# A Nanobody on the Strands and Loops of a Cupin

## The surface being covered

The binder covers a patch where strands and loops of the target meet. One strand offers its backbone for pairing. Beside it lies a greasy area lined with leucine, isoleucine and methionine, bordered by a loop rich in small and polar residues. Lysines sit around the rim, so part of the patch carries positive charge. The target is a cupin from Cytophagales, a member of a large family built on a small beta-barrel fold.

The binder is a nanobody, a single antibody domain that reaches its target mainly through three loops, CDR1, CDR2 and CDR3. Every pose and every outcome below comes from a structure prediction model, not from an experiment, and real binding may differ.

Target sequence: MNKEEIERGDRFMLVDAVEYTTDSITSRPIIKKLSGTVVATAFNAGKNLLEGTSPFDTLIQITEGTAQVFIESRAITLKVGEAIVIPAHMRSSMAAIARFKMVTTIIKSGYEDVS

Starting nanobody sequence: DVQLVESGGGLVQPGGSLRLSCAASGRTISKYMMGWFRQAPGKAREFVVAIRGENIFNDAVSLEGRFTISRDNAKNTVYLQINSLRPEDTAVYYCASTKGGYWIFDIGESGFTYWGQGTLVTVSS

Modelled complex:
Amino acid sequence: MNKEEIERGDRFMLVDAVEYTTDSITSRPIIKKLSGTVVATAFNAGKNLLEGTSPFDTLIQITEGTAQVFIESRAITLKVGEAIVIPAHMRSSMAAIARFKMVTTIIKSGYEDVS
Amino acid sequence: DVQLVESGGGLVQPGGSLRLSCAASGRTISKYMMGWFRQAPGKAREFVVAIRGENIFNDAVSLEGRFTISRDNAKNTVYLQINSLRPEDTAVYYCASTKGGYWIFDIGESGFTYWGQGTLVTVSS
Repeated sequence: MNKEEIERGDRFMLVDAVEYTTDSITSRPIIKKLSGTVVATAFNAGKNLLEGTSPFDTLIQITEGTAQVFIESRAITLKVGEAIVIPAHMRSSMAAIARFKMVTTIIKSGYEDVS
Repeated sequence: DVQLVESGGGLVQPGGSLRLSCAASGRTISKYMMGWFRQAPGKAREFVVAIRGENIFNDAVSLEGRFTISRDNAKNTVYLQINSLRPEDTAVYYCASTKGGYWIFDIGESGFTYWGQGTLVTVSS
């Protein structure tokens, strides 16, 4: 069974691309390609991403609620409509004091095909 | 050296259940992101579910909550419980681990550097 993608050509609300679950951080791909991904993610209250890194720059856009983002020693609060880019390899973490939703975009480096 | 060995695959009937195991050596699984992926014939390998710390990362929308990850730290083993099996769940299932404190935003295999050999699950009538 393959992951269900957003129906191409139809409009949708970003906040509705993913739903909360009680025991997890839940994601749904909007676009998934070798060259990059756009993923909707829902965090229930009290869920935290422990400090770590990513091999890619990650654009985070908040679609519902408020996220706490920590990049190295800086604490940053993001609200609906706000965004941040977490640089590749930079230590960061996230906390959901209250539940929130986001969309993440990653353009993976390398060579993109033009066809 | 980090080694991951999957087991528990086999032939099952639709609607059945399986529990896959991933025995790890060369690292303590509670300290790393551990994940399950699958690859159906002729398709790209796809993310199923992962765990790091107390956080579970899944795509519950497309898998309808039928896939549950757990771990037994004393046995250094990660499990995948698969319920309500369907023919489209037929795939080779892989266990994977990230290097260090990497975490994955894109629900894909980027950042997973250690992989098992896979265990085949076949669902047929």

Residues are numbered sequentially along each chain, not by an antibody scheme.

In the starting pose, the binder's CDR2 runs along the target strand at Ile25 to Ser27, pairing backbone to backbone through Ile56 and Asn58. CDR3 supplies Trp103 and Phe105, which lie over the target's greasy area, and Asp106, which forms a salt bridge with the target's Lys108. This design is the first reference. Each step changes one or two binder residues of the current reference, and a variant replaces it only when predicted to bind better.

## The CDR2 tip and the two ends of CDR3

The first step combines G53I and D106S. Binder Gly53, in CDR2, only grazes the target's Leu50. Binder Asp106, in CDR3, contacts the target's Thr37 and Ile106 and bridges to Lys108. The predicted verdict on the pair is destabilizing for binding, so the reference stays. The model finds no dependable placement for either new residue. Serine has no charge to offer Lys108, which probably contributes, though the pair cannot be separated.

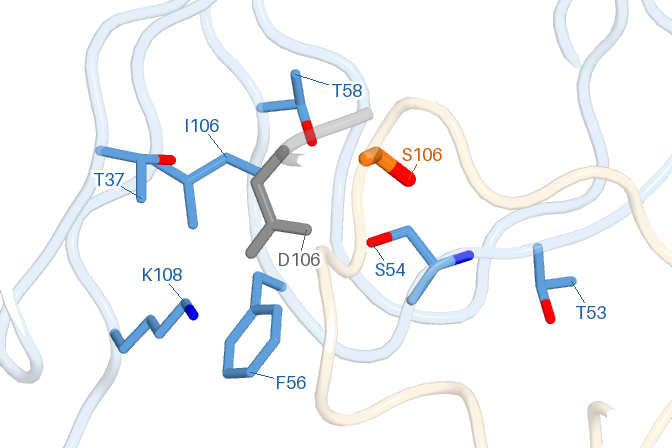
Close-up of D106S, with the old side chain in gray, the new one in orange and target residues including Thr37 and Lys108 in blue. These views use one predicted model apiece and draw its polar contacts as dashes; the description keeps to bonds found in a majority of the models.

The next step joins N55S and S110K. Binder Asn55 touches the target's Ile25, and its side chain hydrogen-bonds to the backbone of Asn48. Binder Ser110 lies against the target's Phe56 and hydrogen-bonds to Lys108. Following this pair, the target is predicted to be bound worse than by the reference, which is kept. Neither new contact can be placed reliably. A likely factor is the new lysine, which brings positive charge towards the target's own Lys108.

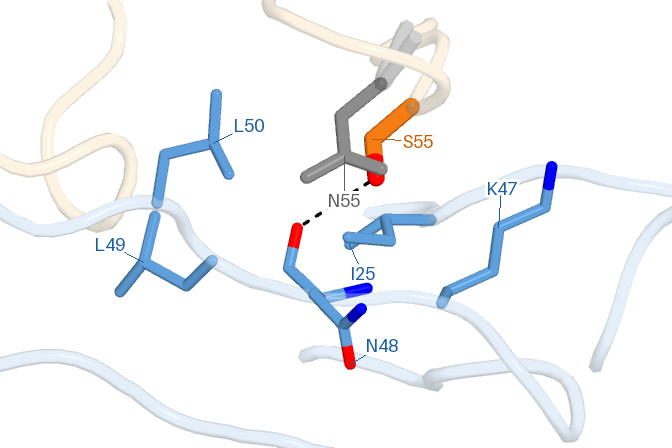
Close-up of N55S, with target residues including Ile25, Asn48 and Leu49.

N55S returns in the next step, now with G101M. Asn55 has the contacts just described, while binder Gly101, early in CDR3, pairs backbone to backbone with the target's Thr53. Our model estimates that N55S with G101M boosts binding, and this variant becomes the reference. Ser55 still touches Ile25 but loses the bond to Asn48, and Met101 keeps the backbone pairing. The whole pose shifts: binder Trp103 gains the target's Ile86, while Phe105 gives up Thr58. These contacts don't show which substitution helps.

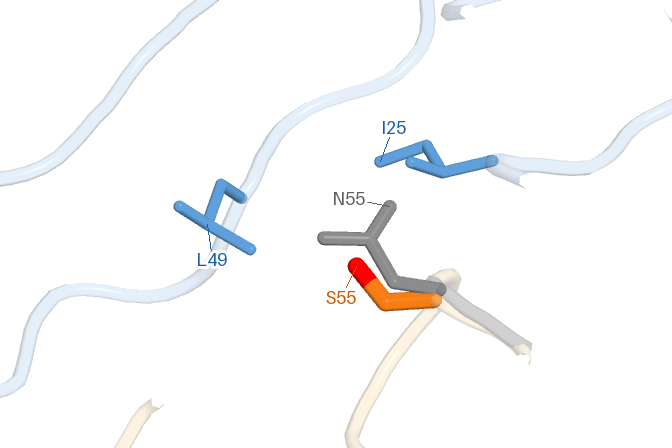
Close-up of N55S, the old binder laid onto the new pose, with target residues Ile25 and Leu49.

## CDR1 and the greasy area under CDR3

M33Q is a single substitution in CDR1, at a binder residue with no steady contact to the target. The model's verdict is destabilizing for binding, and the reference stays. Gln33 makes no steady contact either, so the interface doesn't explain the loss.

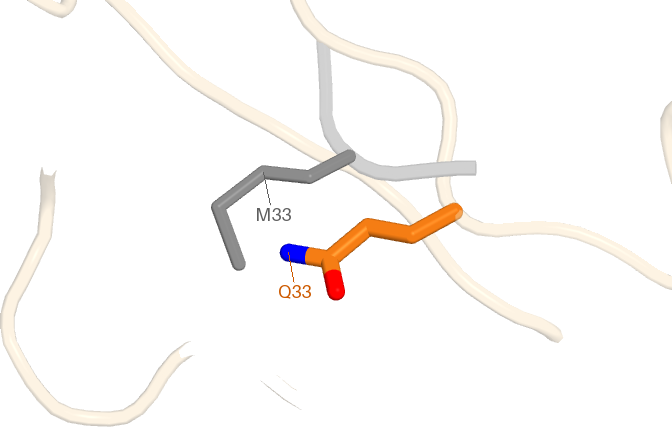
Close-up of M33Q, where no target residue is close enough to be drawn.

The following step pairs S55F with W103V. Binder Ser55 rests on the target's Ile25. Binder Trp103 covers the target's Leu49, Gly52, Thr58 and Ile86, pairs through its backbone with Thr53, and hydrogen-bonds from its side chain to the backbone of Ser92. Following these substitutions, the target is predicted to be bound far worse than by the reference, which is retained. Neither new residue has a trustworthy position. Valine is much smaller than tryptophan and probably leaves much of the greasy area uncovered.

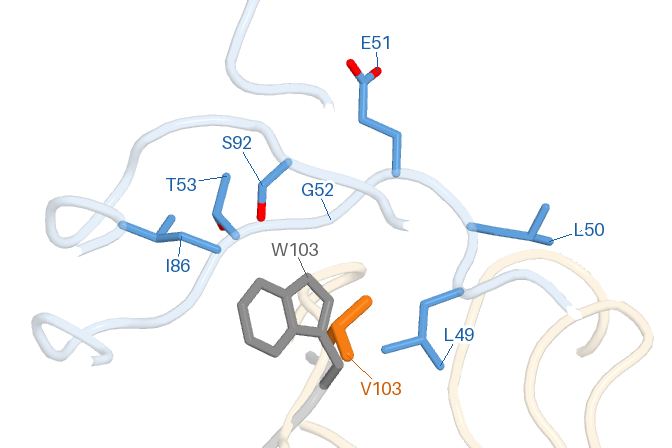
Close-up of W103V, with target residues including Leu49, Gly52, Ile86 and Ser92.

Next come R52L and W103T. Binder Arg52, in CDR2, lies against the target's Leu50, and its side chain hydrogen-bonds to the backbone of Leu50 and Glu51. Trp103 has the contacts given above. Our model estimates that the pair strongly diminishes binding, and the reference is unchanged. No reliable contacts remain at either position. Leucine cannot replace arginine's polar bonds, and threonine is far smaller than tryptophan; the two effects can't be told apart.

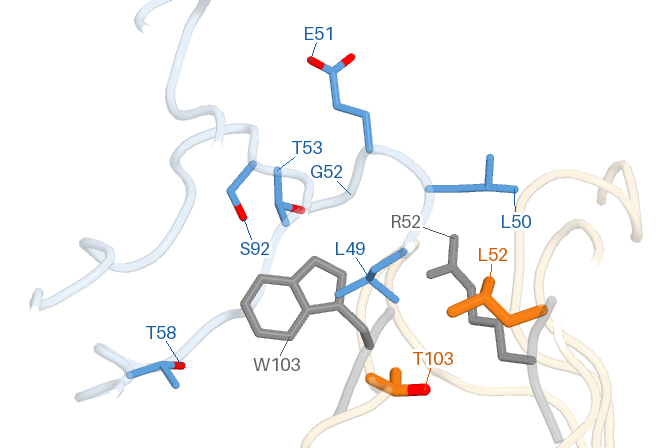
Close-up of W103T and R52L, with target residues including Leu49, Leu50, Glu51 and Ser92.

S55V and D106A follow. Ser55 still rests on the target's Ile25, and Asp106 touches Thr37 while bridging to Lys108. The predicted verdict is strongly destabilizing for binding, so the reference holds. The model cannot settle either new side chain. Alanine, like the serine tried earlier at position 106, is uncharged and leaves Lys108 without its partner, a plausible part of the loss.

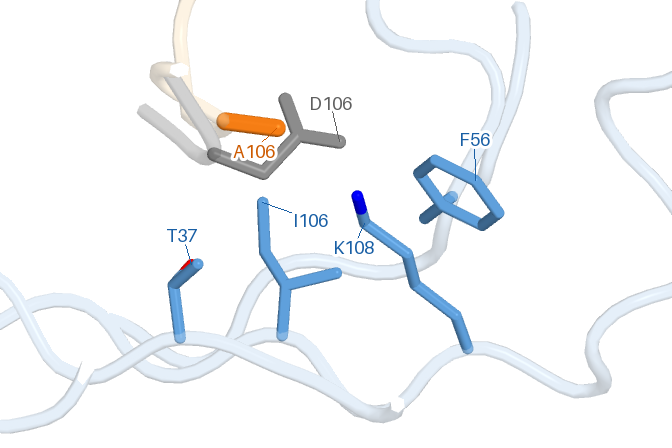
Close-up of D106A, laid onto the earlier design's pose, with target residues including Thr37 and Lys108.

The next step makes D59T and W103Y. Binder Asp59, in CDR2, has only a glancing contact with the target's Pro29. Trp103 is as before, and tyrosine would keep an aromatic ring there. Following these substitutions, the target is predicted to be bound far worse than by the reference, which remains. Neither residue is placed with confidence. Tyrosine is aromatic but still smaller than tryptophan, so size may matter here as well as aromaticity.

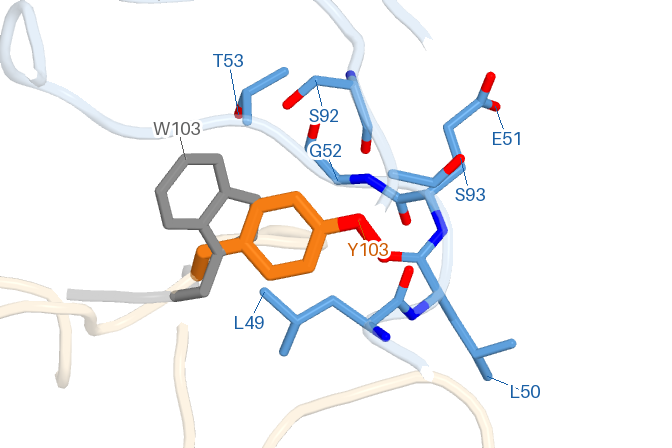
Close-up of W103Y, with target residues including Leu49, Gly52, Thr53 and Ser92.

S30K and F105R are introduced together. Binder Ser30, in CDR1, has no steady contact with the target. Binder Phe105 covers the target's Leu49 and Met102. Our model estimates that the pair greatly diminishes binding, and the reference stays. Again, neither new side chain finds a convincing position. Arginine's charge is probably a poor match for the greasy surroundings that phenylalanine fills.

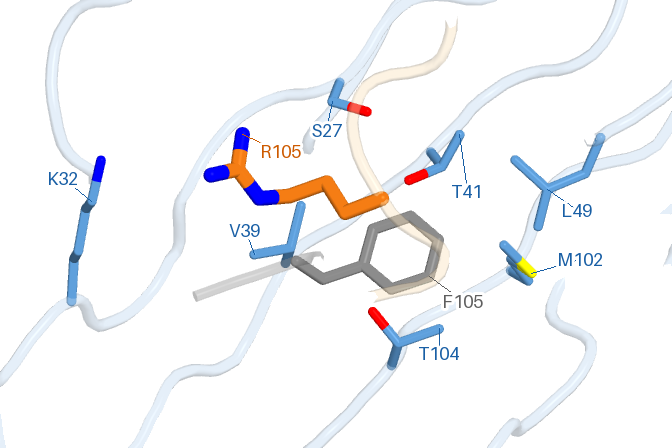
Close-up of F105R, with target residues including Val39, Leu49 and Met102.

## The far side of CDR3

I107L changes one CDR3 residue, which in the reference only brushes the target's Lys32. The predicted verdict is neutral for binding, so the reference isn't replaced. Yet Leu107 reaches the target's Ser27, Arg28, Pro29 and Val39, and its backbone hydrogen-bonds to Lys32. Elsewhere, binder Ala60 pairs backbone to backbone with Ser27, and Ser110 meets Phe56. More contacts, then, don't guarantee a better prediction.

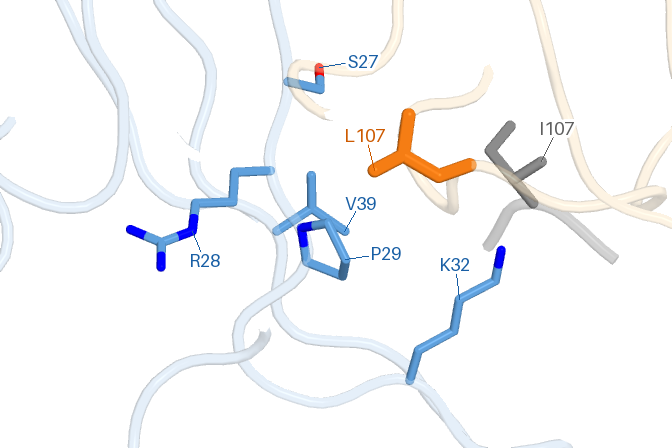
Close-up of I107L, with target residues including Ser27, Pro29, Lys32 and Val39.

R52E and S55Y bring the walk back to CDR2. Arg52 holds the backbone of the target's Leu50 and Glu51, and Ser55 rests on Ile25. Following these substitutions, the target is predicted to be bound far worse than by the reference, which is kept. Neither position has a dependable new contact. Glutamate reverses arginine's charge and tyrosine is much bulkier than serine; either could contribute.

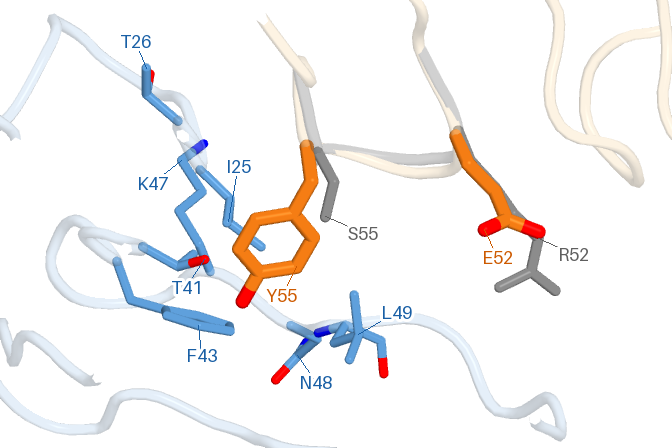
Close-up of S55Y and R52E, laid onto the earlier design's pose, with target residues including Ile25, Asn48 and Leu49.

G108R stands alone in its step. Binder Gly108, in CDR3, makes only slight contact with the target's Lys32. Our model estimates that the substitution diminishes binding, and the reference stays. Arg108 lies against Lys32 and its side chain hydrogen-bonds to the backbone of Lys33. The pose moves: Ala60 gains backbone pairing with Ser27 and Trp103 gains Met94, but Asp106 loses Thr37. Arg108 also sits near the target's Lys108, and that meeting of like charges probably costs more than the gains return.

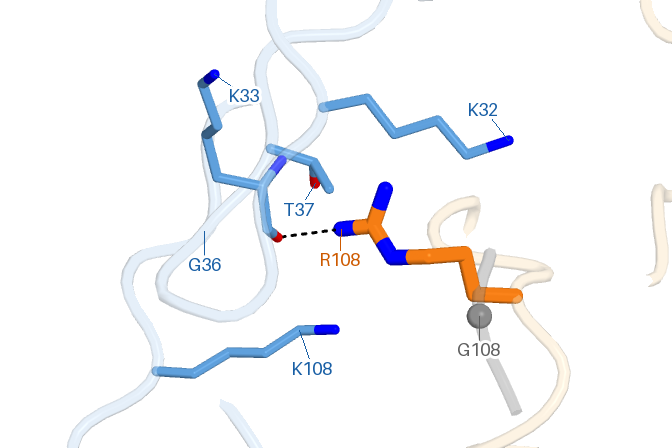
Close-up of G108R, with target residues including Lys32, Lys33, Thr37 and Lys108.

The next variant carries G53L and S110R. Gly53 skims the target's Leu50, and in this reference Ser110 has just a light touch on Lys108. The predicted verdict is strongly destabilizing for binding, leaving the reference in place. The model commits to no position for either residue. As with the lysine tried at 110, arginine adds positive charge near Lys108, a likely handicap, though the bulkier residue at 53 may also matter.

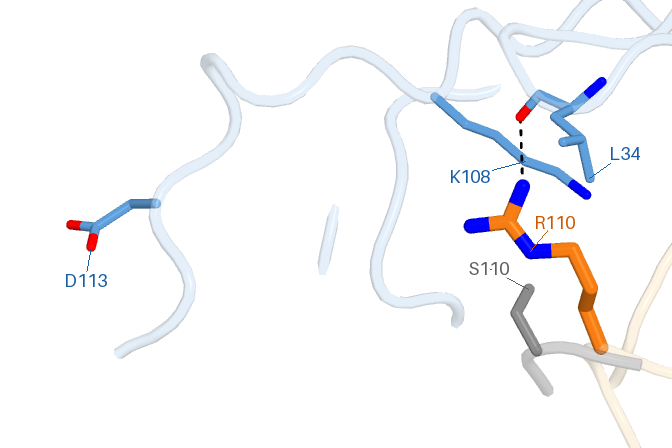
Close-up of S110R, with target residues Leu34, Lys108 and Asp113.

I107L comes back, this time with G108S. Ile107 and Gly108 each make only faint contact with the target's Lys32. Following this pair, the target is predicted to be bound far better than by the reference, and the variant takes its place. Leu107 now rests on Ser27, while Ser108 still only skims Lys32. Ala60 pairs with Ser27 through its backbone and touches Arg28, and the backbone of Phe105 hydrogen-bonds to Ser27. Since I107L alone is predicted neutral, G108S or the combination seems to matter, but G108S is never tested by itself.

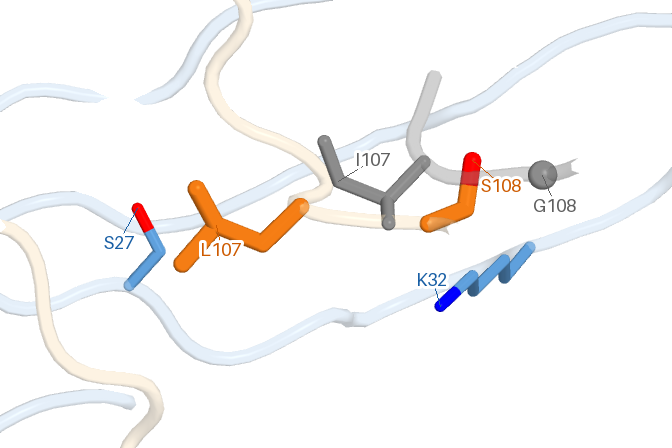
Close-up of I107L and G108S, with target residues Ser27 and Lys32.

## The strand-pairing stretch and the base of CDR3

S55L and I56K alter neighbours in CDR2. The side chain of Ser55 now hydrogen-bonds to the backbone of the target's Asn48. Ile56 touches Ser24 and pairs backbone to backbone with Ile25. Our model estimates that the pair sharply diminishes binding, so the reference stands. Leu55 spreads over Ile25, Lys47, Asn48 and Leu49, and Lys56 keeps both contacts of Ile56. Elsewhere, however, Asn58 loses its pairing with Ile25, Ala60 its touch on Arg28, and Phe105 its bond to Ser27. Leucine cannot make serine's polar bond, which may be part of the cause.

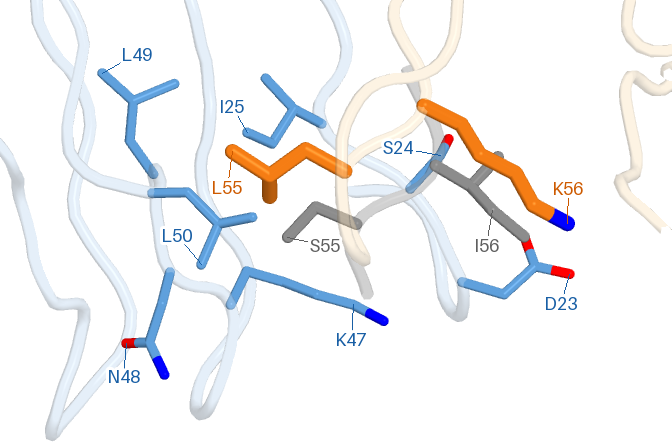
Close-up of S55L and I56K, with target residues including Ser24, Ile25, Asn48 and Leu49.

K99S lies at the base of CDR3, where Lys99 has no steady contact with the target. The predicted verdict is strongly destabilizing for binding, and the reference is kept. Ser99 touches nothing steadily either. The one recorded change is the loss of the backbone bond from Phe105 to the target's Ser27, which hardly accounts for so large a drop.

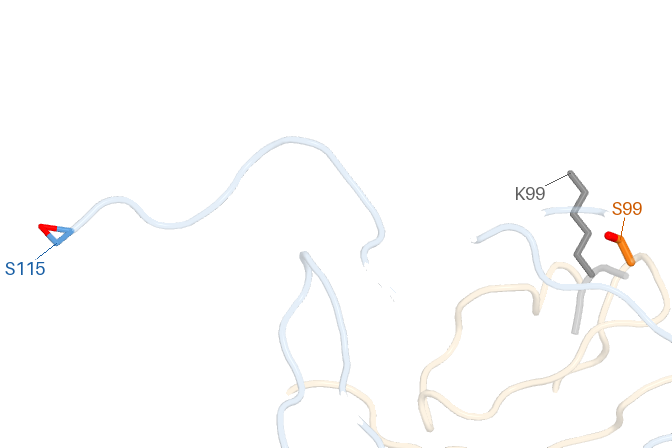
Close-up of K99S, with target residue Ser115.

I56Q revisits the strand-pairing stretch on its own. Ile56 touches the target's Ser24 and pairs with the backbone of Ile25. Following I56Q, the target is predicted to be bound better than by the reference, and the variant succeeds it. Gln56 keeps both contacts. Around it, Ser55 touches Ile25 again, Asn58 hydrogen-bonds to Thr21, and Phe105 reaches Val39. A polar side chain probably suits the neighbourhood of Ser24 better than a greasy one.

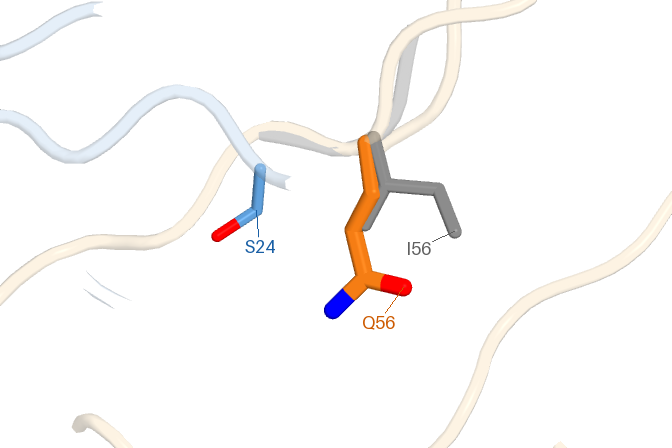
Close-up of I56Q, with target residue Ser24.

M101G restores glycine at position 101 while everything else stays. Met101 pairs backbone to backbone with the target's Thr53. Our model estimates that this substitution strongly diminishes binding, so the reference remains. Gly101 keeps that pairing. Asp106 gains contact with Lys108, and Leu107 gains Pro29 and a backbone bond to Lys32. Against this, Arg52 loses its bond to Leu50, Gln56 its touch on Ser24, and Asn58 its bond to Thr21. The methionine side chain evidently matters to the model, but its contacts don't show how.

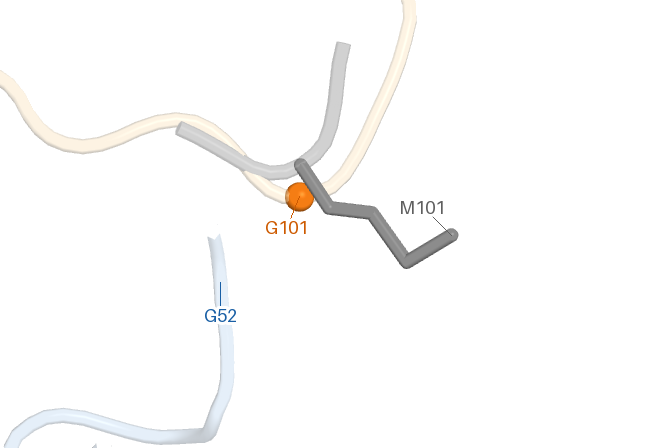
Close-up of M101G, with target residue Gly52.

## The best design and what this target wants

The overall best is the variant that gained I56Q. It carries N55S, I56Q, G101M, I107L and G108S, and is predicted to bind far better than the starting nanobody.

Best nanobody sequence: DVQLVESGGGLVQPGGSLRLSCAASGRTISKYMMGWFRQAPGKAREFVVAIRGESQFNDAVSLEGRFTISRDNAKNTVYLQINSLRPEDTAVYYCASTKGMYWIFDLSESGFTYWGQGTLVTVSS

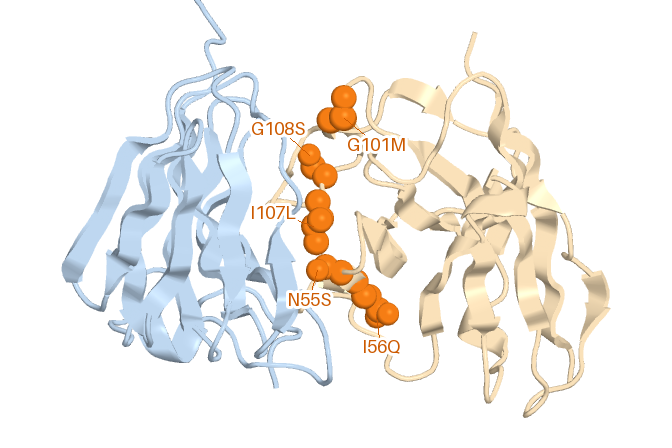
The whole complex, with the target in pale blue, the binder in pale orange and the side chains that differ from the start as orange spheres.

The predictions favor a binder that pairs with the target strand at Ile25 to Ser27 through the backbone of CDR2, and fills the greasy area with CDR3. Position 103 appears to want tryptophan: valine, threonine and tyrosine all come with large predicted losses, though always beside a second substitution. Position 105 seems to need a greasy aromatic, since arginine fares badly there, also in a pair. Position 106 favors aspartate, which answers the target's Lys108; uncharged serine and alanine both appear in weaker variants, again with companions.

In CDR2, arginine at 52 is the safer choice, holding the backbone of the target's Leu50 and Glu51. Serine suits 55, where the larger phenylalanine, valine, tyrosine and leucine occur only in much weaker variants, none tested alone. Glutamine at 56 has clearer support, as a single substitution. So does methionine at 101, whose removal alone is costly in the best design. Leucine at 107 and serine at 108 are best kept together.

What to avoid is extra positive charge near the target's Lys32 and Lys108. Arginine at 108 is predicted to hurt by itself, and lysine or arginine at 110 appears only in weaker pairs. Bulk at 53 is also suspect, though never isolated. Finally, binder Met33 and Lys99 deserve caution: neither touches the target steadily, yet changing either one alone is predicted to weaken binding.